# Reshaping a nanobody against an Aspergillus hydrophobin

The target is a hydrophobin from Aspergillus.

Target sequence: MHLKTLLLTLTATLAAAELIEYCPFAQDKTGMLQHPYCCDSYTPSAVTSLAVEGNNCQQLTEPAAKCPNGLGVKCCYTIGPKFICTADGVLEDD

Starting nanobody (both chains numbered sequentially): DVQLQASGGGSVQAGGSLRLSCVASQNVSMFVLTGWYRQVPGSQRERVALITSVYIKYAGSVEGRFTISRDNAKNSIYLQMNNLKPEDSAVYYCRAVNLGEYWGQGTQVTVSS

Structure prediction before any mutation:
């Protein structure tokens, strides 16, 4: 049991190499360029079911599989103070 | 439909430099990801350099020697390759992603010792 746990740790270390993360163009038919964000929470959009509004969002400057609060990375664009999120981050590894 | 035309490959001695160009049939600002990959016969195509909307990333084996860039006015993506080594010899392919994924036809780089 402990030996298998050690091997999983080594495998996870090897699998952490060269993570790439990018965002598609907005999927709410606006075509806006999106960036990866970690937000505290999300509210449904009043204007479309294809988007949610992100609350208290911080833009990522490097790839992340998860946000610090345990939520997934979202792809968002901004209109004034609002963050409009239409997709999840796309992850690729080597 | 998007077309990518790669050029700038050639033969050079170790320590030399080359600059690869990839001209797109559409404005390069329409891509969410652009990059360069390389392939040696019998091996998998490997990532060399990428640009996303947030960052630029290089393979560890080329970091400090290669520089990727974009020129929106010329609809072009470049790879400046300095201090070339024989292990850099490969066919280099440009890649671009928007709603679809597109690849250039490749350009051969040969580095002799």
């Amino acid at each position: 049991m402990h030996l298998k746990t050690l091997l999983l740790t080594l495998t996870a270390t090897l699998a952490a190499a060269e993570l790439i993360e990018y965002c598609p163009f907005a999927q709410d038919k606006t075509g806006m360029l999106q960036h990866p964000y970690c937000c505290d929470s999300y509210t449904p959009s009043a204007v479309t079911s294809l988007a949610v509004e992100g609350n208290n969002c911080q833009q990522l400057t490097e790839p992340a599989a998860k946000c610090p609060n345990g939520l997934g990375v979202k792809c968002c664009y901004t209109i004034g103070p609002k963050f409009i999120c239409t997709a999840d981050g796309v992850l690729e590894d080597d | 439909d998007v077309q990518l035309q790669a050029s700038g490959g050639g033969s050079v001695q170790a320590g030399g430099s080359l600059r690869l160009s990839c001209v797109a049939s559409q404005n390069v600002s329409m891509f969410v990801l652009t990059g360069w990959y390389r392939q040696v016969p019998g091996s998998q195509r490997e990532r060399v350099a990428l640009i996303t909307s947030v960052y630029i990333k290089y393979a560890g084996s080329v970091e400090g020697r290669f520089t990727i860039s974009r020129d929106n006015a010329k609809n072009s993506i470049y790879l400046q390759m300095n201090n070339l080594k024989p292990e850099d010899s490969a066919v280099y392919y440009c890649r671009a992603v928007n709603l679809g994924e597109y690849w250039g036809q490749g350009t051969q780089v040969t580095v002799s010792s």

All structures and binding effects here are computed, and would need experiments to confirm them.

## Variant 1

The combination of Ser53Ala, Lys57Arg and Arg95Pro is worth a look, because it is predicted to impair binding. In the parent, CDR2's Ser53 and Lys57 hydrogen-bond to target His35 and the Leu19 backbone, respectively, while CDR3's Arg95 forms a salt bridge with target Glu92. The variant has no reliable pose, but alanine lacks the hydroxyl and proline the charge, so lost polar contacts are a plausible cause. The starting design remains the parent.

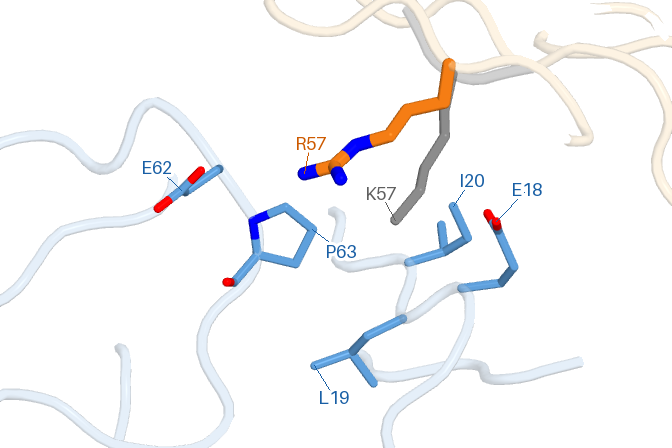
Lys57Arg laid onto the parent's pose near target Glu18, Leu19 and Ile20, with the old side chain gray, the new one orange and target residues blue. Each close-up shows one of several predicted models, with close polar atoms joined by dashes; some don't hold up in repeat predictions, and the text doesn't count them.

## Variant 2

Following Val32Pro in CDR1, predicted affinity is about the same as the parent's. Valine lies against target Tyr22, Pro24 and Phe25, whereas proline meets Tyr22 and Cys23. Elsewhere, binder Leu99 gains a backbone hydrogen bond to Tyr22, and binder Val54 leaves target Thr61. The gains and losses seem to cancel, and the change is not kept.

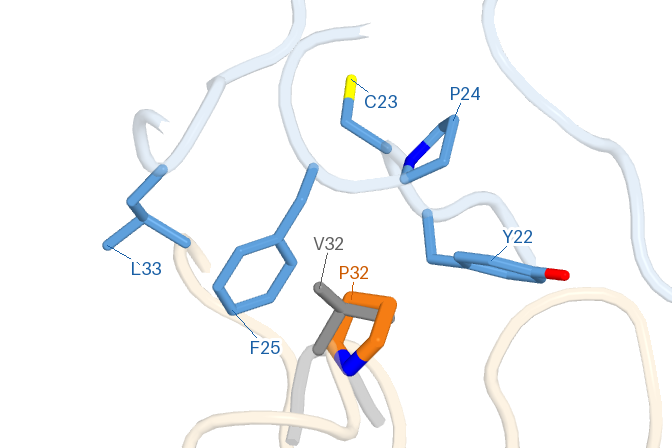
Val32Pro beside target Tyr22, Cys23, Pro24 and Phe25.

## Variant 3

Introduced together, Phe31Met, Asn98Thr and Leu99Arg are a predicted improvement for binding. In CDR3, Leu99 has no consistent partner, but arginine rests against target Phe25, an arrangement that can suit a long, cationic side chain. Position 31 in CDR1 makes no lasting contact either way, and position 98 still only grazes Phe25. Binder Val54 also trades target Thr61 for His35. The arginine is a tempting explanation, though its effect is not isolated. This becomes the parent.

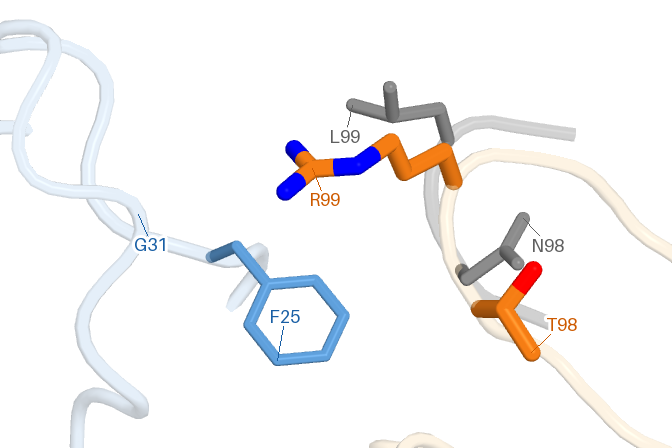
Leu99Arg and Asn98Thr with target Phe25 and Gly31.

## Variant 4

Introduce Val97Ile in CDR3 and you get no real shift in predicted binding. Both branched side chains sit against target Tyr22, so the extra carbon appears to be tolerated without finding anything new. Valine stays.

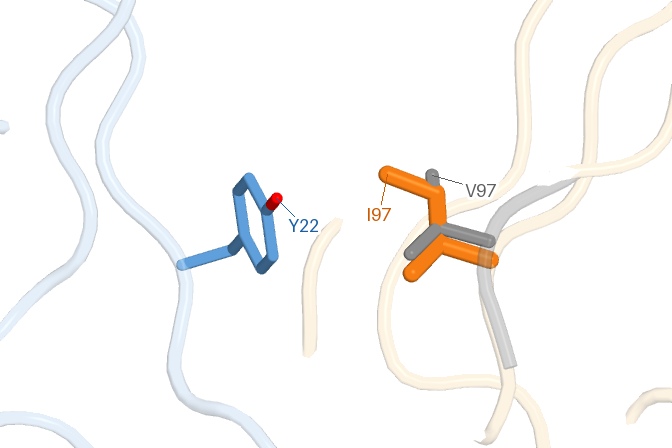
Val97Ile next to target Tyr22.

## Variant 5

Leu50Phe, Tyr55Lys and Arg99Gln merit attention because together they are predicted to impair binding severely. In the parent's CDR2, Leu50 contacts target Ile20, and Tyr55 hydrogen-bonds to the Glu21 backbone while lying along Glu62 and Pro63. Binder Arg99 leans on Phe25. The variant cannot be placed with confidence. Crowding at Ile20, loss of the tyrosine ring or loss of the arginine could each contribute, and the parent stands.

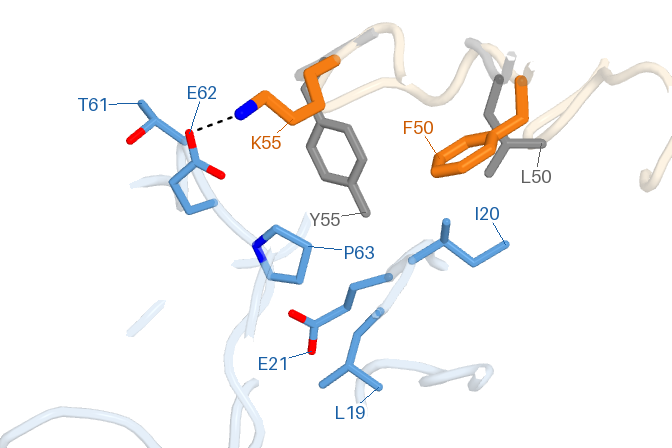
Tyr55Lys and Leu50Phe near target Ile20, Glu21, Glu62 and Pro63.

## Variant 6

With Val32Pro made in the current parent, predicted affinity increases. Position 32 keeps target Phe25 and gives up Tyr22, while binder Ser53 gains a hydrogen bond to the backbone of target Gln34. Proline may stiffen CDR1 in a way that helps CDR2 settle. The same change was neutral in variant 2, so its value apparently depends on the residues introduced in variant 3. Pro32 is carried forward.

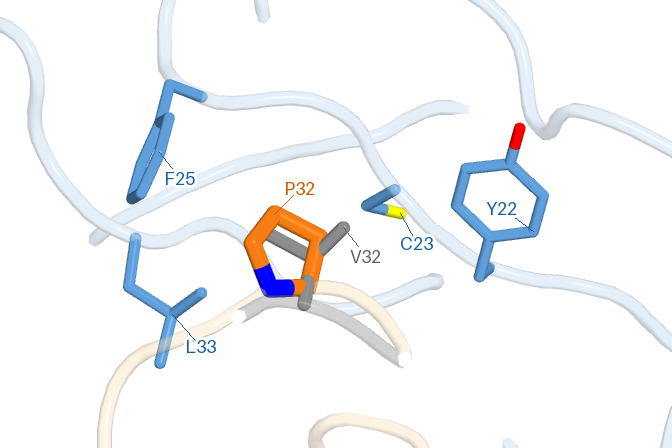
Val32Pro with target Tyr22, Cys23, Phe25 and Leu33.

## Variant 7

In this binder, Ser53Gly, Tyr55Trp and Lys57Arg amount to a predicted setback. Glycine abandons serine's contact with target Leu33 and its hydrogen bonds to Gln34 and His35. Tryptophan spreads over target Glu21, Pro36 and Leu60 through Pro63, but lacks tyrosine's bond to the Glu21 backbone. Arginine moves position 57's backbone bond from target Ala17 to Ala16. My reading is that broader packing fails to repay the lost hydrogen bonds. None of these is kept.

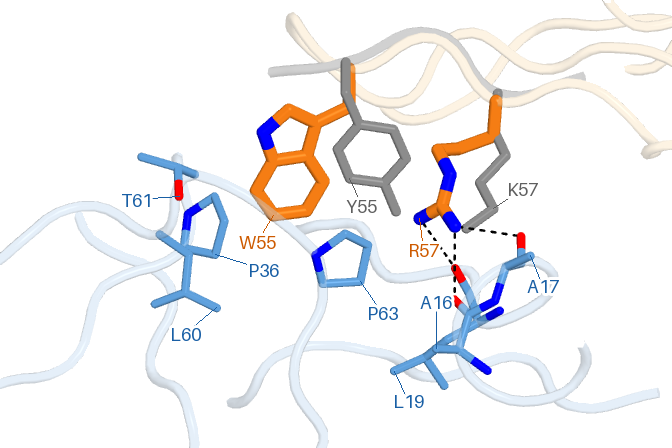
Tyr55Trp and Lys57Arg among target Ala16, Ala17, Pro36, Thr61 and Pro63.

## Variant 8

Make Met31Phe, Val97Ile and Thr98Asn, and predicted binding declines. Phe31 brushes target Phe25, Asn98 sits more firmly on it than threonine does, and Ile97 keeps target Tyr22, so the contacts offer no explanation. Since Val97Ile alone was neutral in an earlier parent, suspicion falls on the reversions at 31 and 98. The parent is unchanged.

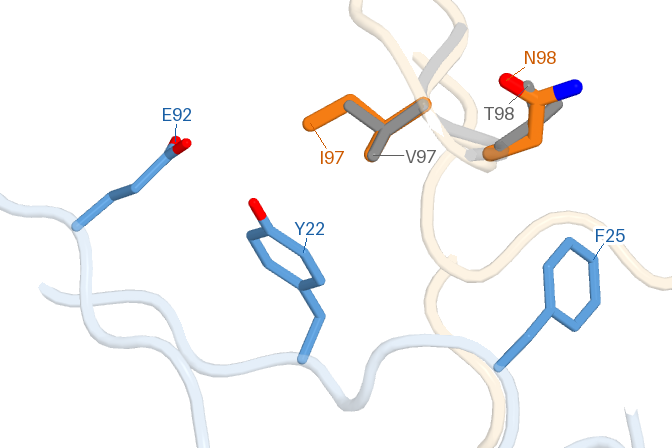
Val97Ile and Thr98Asn with target Tyr22, Phe25 and Glu92.

## Variant 9

Pro32Leu, Ser53Gly and Arg95Lys deserve a look, as they are predicted to weaken binding greatly. No dependable pose emerges. The changes remove the proline against target Phe25 and the serine that bonds to Gln34 and His35. Lysine retains the charge facing target Glu92, but is shorter than arginine and may not reproduce its salt bridge. The effects cannot be separated, and all are dropped.

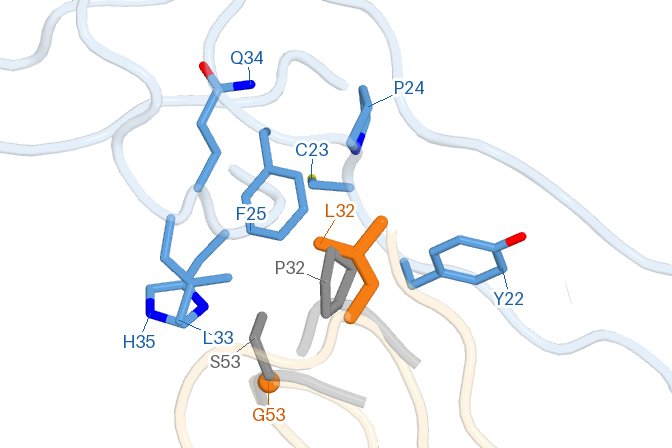
Pro32Leu and Ser53Gly near target Phe25, Leu33, Gln34 and His35.

## Variant 10

After Val54Ala, Arg99Lys and Glu101Asp, computed affinity rises relative to the parent. In CDR2, Val54 touches target His35, Pro36 and Gln59, while alanine keeps only Pro36. Binder Ser53 now packs against His35 instead of hydrogen-bonding to it. In CDR3, Lys99 only skims target Phe25, and position 101 has no stable contact before or after. The thinner contacts do not explain the gain, although a smaller residue at 54 might let the loop sit more comfortably. This is the new parent.

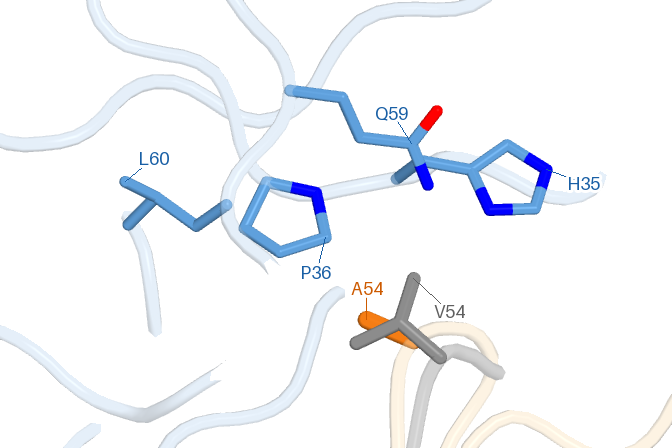
Val54Ala beside target His35, Pro36, Gln59 and Leu60.

## Variant 11

On its own, Thr98Leu is a setback for predicted binding. Threonine scarcely reaches target Phe25, and leucine packs against it, which looks like a sensible hydrophobic pairing. That contact evidently is not enough, and threonine may matter more for the shape of CDR3. Thr98 stays.

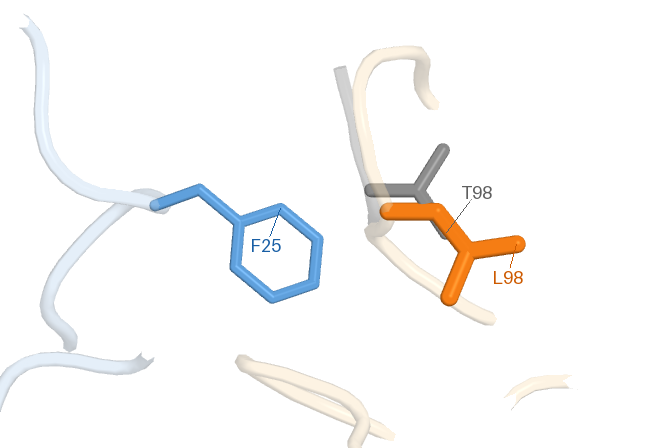
Thr98Leu next to target Phe25.

## Variant 12

Combine Ala54Gly, Thr98Asn and Lys99Glu and the result is a steep decline in predicted binding. Glycine has only glancing contact around target Pro36, Asn98 grazes Phe25 as threonine does, and Glu99 loses Phe25 altogether. Binder Ser53 and Lys57 also slip off target Leu33 and Ile20, respectively, although binder Met30 picks up Phe25 and Tyr55 packs against Glu21. A looser CDR2 or a charge reversal near this acidic target could be responsible. The parent stands.

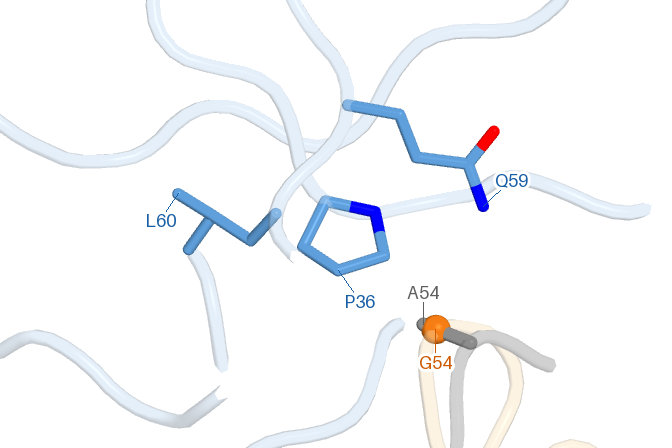
Ala54Gly with target Pro36, Gln59 and Leu60.

## Variant 13

Leu33Pro in CDR1 is instructive because it is predicted to impair binding sharply. The binder's Leu33 lies against target Tyr22, and with proline there the complex has no trustworthy pose. Proline has less reach, lacks a backbone NH and here follows another proline, so it may both lose the packing and distort the loop. Leucine is retained.

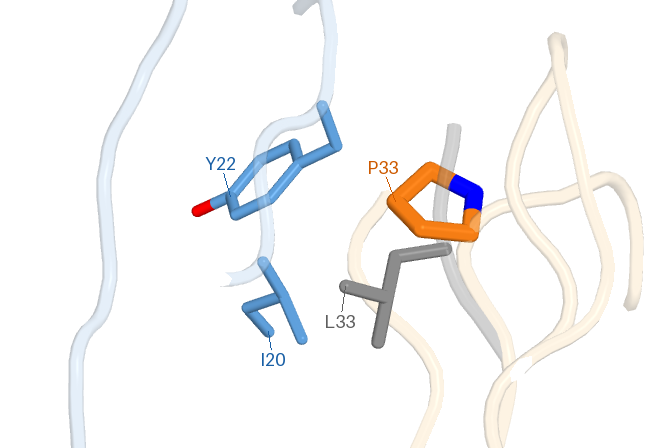
Leu33Pro laid onto the parent's pose near target Ile20 and Tyr22.

## Variant 14

Predicted affinity following Met31Phe, Thr98Asp and Lys99Pro falls far below the parent's. Position 31 swaps a faint contact with target Leu33 for one with Phe25, Asp98 still brushes Phe25, and Pro99 loses it. These small differences hardly account for the drop. As in variant 12, CDR3 loses a positive charge and gains a negative one, which may suit the acidic target poorly, and proline could also bend the loop. The changes are discarded.

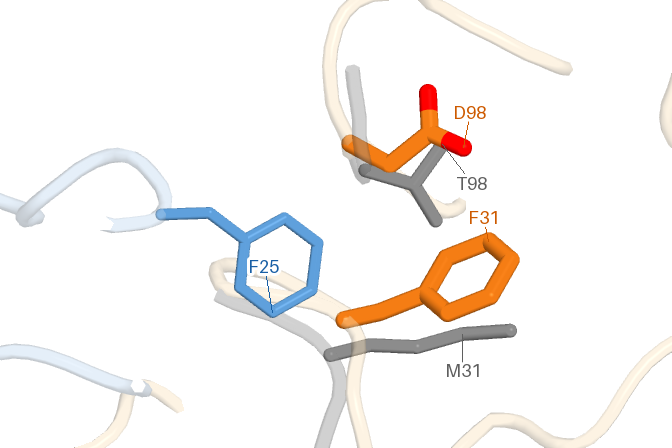
Met31Phe and Thr98Asp around target Phe25.

## Variant 15

Brought in together, Met30Val, Ser53Gln and Lys99Phe are predicted to set binding back. In CDR1, valine loosens methionine's hold on target Leu33. Gln53 keeps serine's partners and adds packing and a backbone hydrogen bond at target Cys23, while Phe99 settles against Phe25. The added contacts may not compensate for the shorter side chain at 30 or the lost charge at 99. The parent remains.

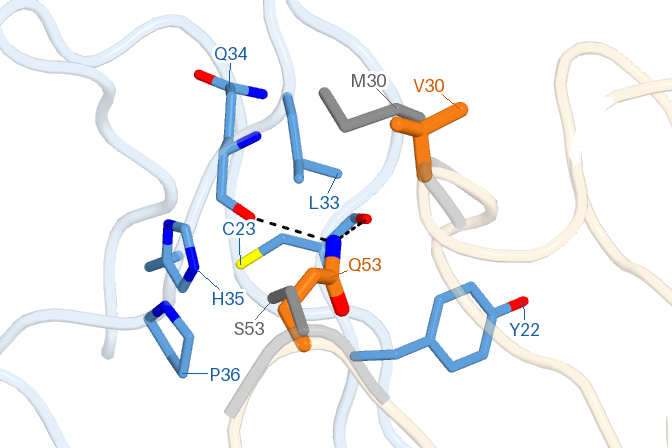
Ser53Gln and Met30Val near target Cys23, Leu33, Gln34 and His35.

## Variant 16

Introduce Leu33Phe and you get a large decline in predicted binding. Phenylalanine still meets target Tyr22, and binder Tyr55 even gains packing against target Glu21, so no lost contact explains it. Taken with Leu33Pro, this suggests a site that fits leucine's size and shape closely. Leucine again stays.

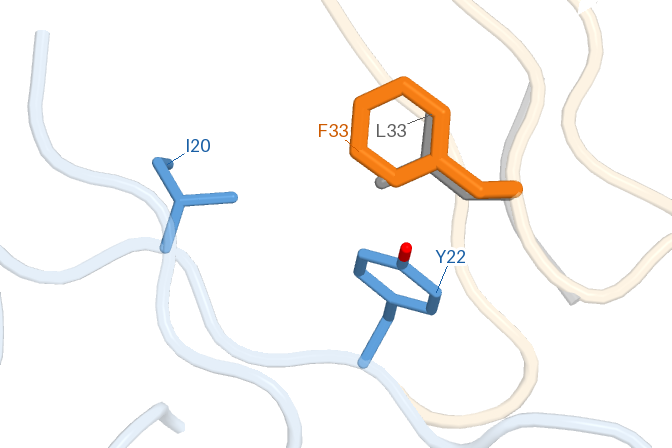
Leu33Phe beside target Ile20 and Tyr22.

## Variant 17

Pro32Lys, Ala54Ile and Tyr55Trp are worth examining because they are predicted to damage binding badly. The variant yields no convincing pose. Lysine puts a charge where proline meets the nonpolar target Pro24 and Phe25, isoleucine adds bulk at Pro36, and tryptophan lacks the hydroxyl that probably bonds to the Glu21 backbone. Any of these could matter, and none is kept.

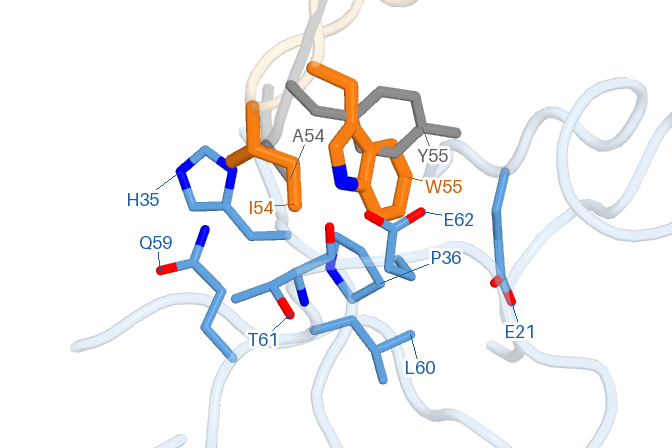
Tyr55Trp and Ala54Ile among target Glu21, His35, Pro36, Thr61 and Glu62.

## Variant 18

With Pro32Val, Tyr55Val and Val97Leu, expected affinity drops steeply against the parent. The pose is too uncertain to read new contacts. Val32 undoes the gain-associated proline, Leu97 alters the shape facing target Tyr22, and Val55 is probably too short to replace tyrosine along target Glu21 and Thr61 through Pro63. These changes are not adopted.

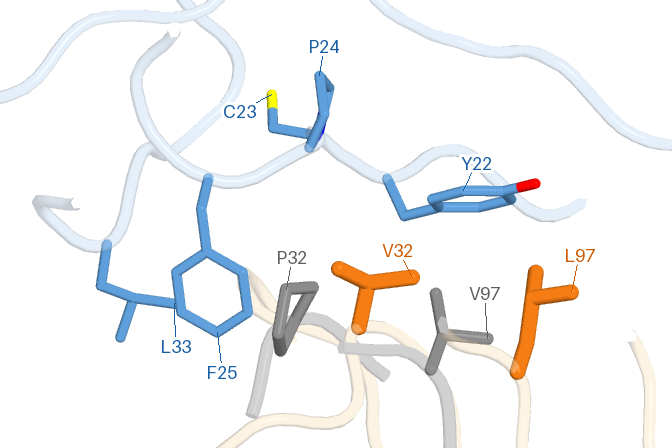
Pro32Val and Val97Leu near target Tyr22, Pro24 and Phe25.

## The best design

Variant 10 is the best overall, carrying Phe31Met, Val32Pro, Val54Ala, Asn98Thr, Leu99Lys and Glu101Asp. It is predicted to bind far better than the start, with moderate confidence in the modelled interface.

Final sequence: DVQLQASGGGSVQAGGSLRLSCVASQNVSMMPLTGWYRQVPGSQRERVALITSAYIKYAGSVEGRFTISRDNAKNSIYLQMNNLKPEDSAVYYCRAVTKGDYWGQGTQVTVSS

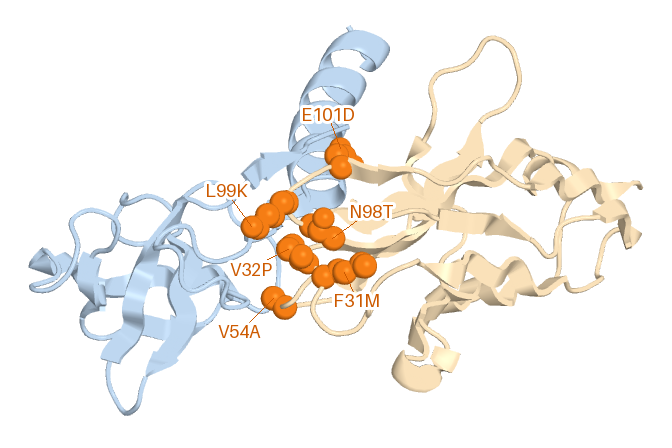
The final complex, with the target pale blue, the binder pale orange and side chains that differ from the start as orange spheres.

## What this target wants

The predictions favor closely fitted nonpolar packing around target Ile20, Tyr22, Pro24 and Phe25. Binder Leu50 covers Ile20, and Leu33, Thr52 and Val97 gather around Tyr22. Leucine at 33 is the clearest preference, while 97 tolerates isoleucine. Proline at 32 helps in the context of variant 3's changes, and Met30 reaches target Leu33.

Around this patch, the favored design holds the target backbone through Ser53 at Gln34, Tyr55 at Glu21 and Lys57 at Ala17, with a small Ala54 against Pro36. Framework Arg47, never varied, engages target Glu18 and Asp94, and Arg95 pairs with Glu92. Threonine at 98 and a basic residue at 99 accompany the best predictions despite little contact. Many of these preferences rest on combined changes and remain tentative.

The predictions argue against proline or phenylalanine at 33 and leucine at 98. Less directly, they disfavor replacing Ser53, Tyr55 or Arg95, putting glycine at 53 or 54, and adding acids at 98 or 99. Extra contact alone, particularly with Phe25, is a poor guide to better predicted binding.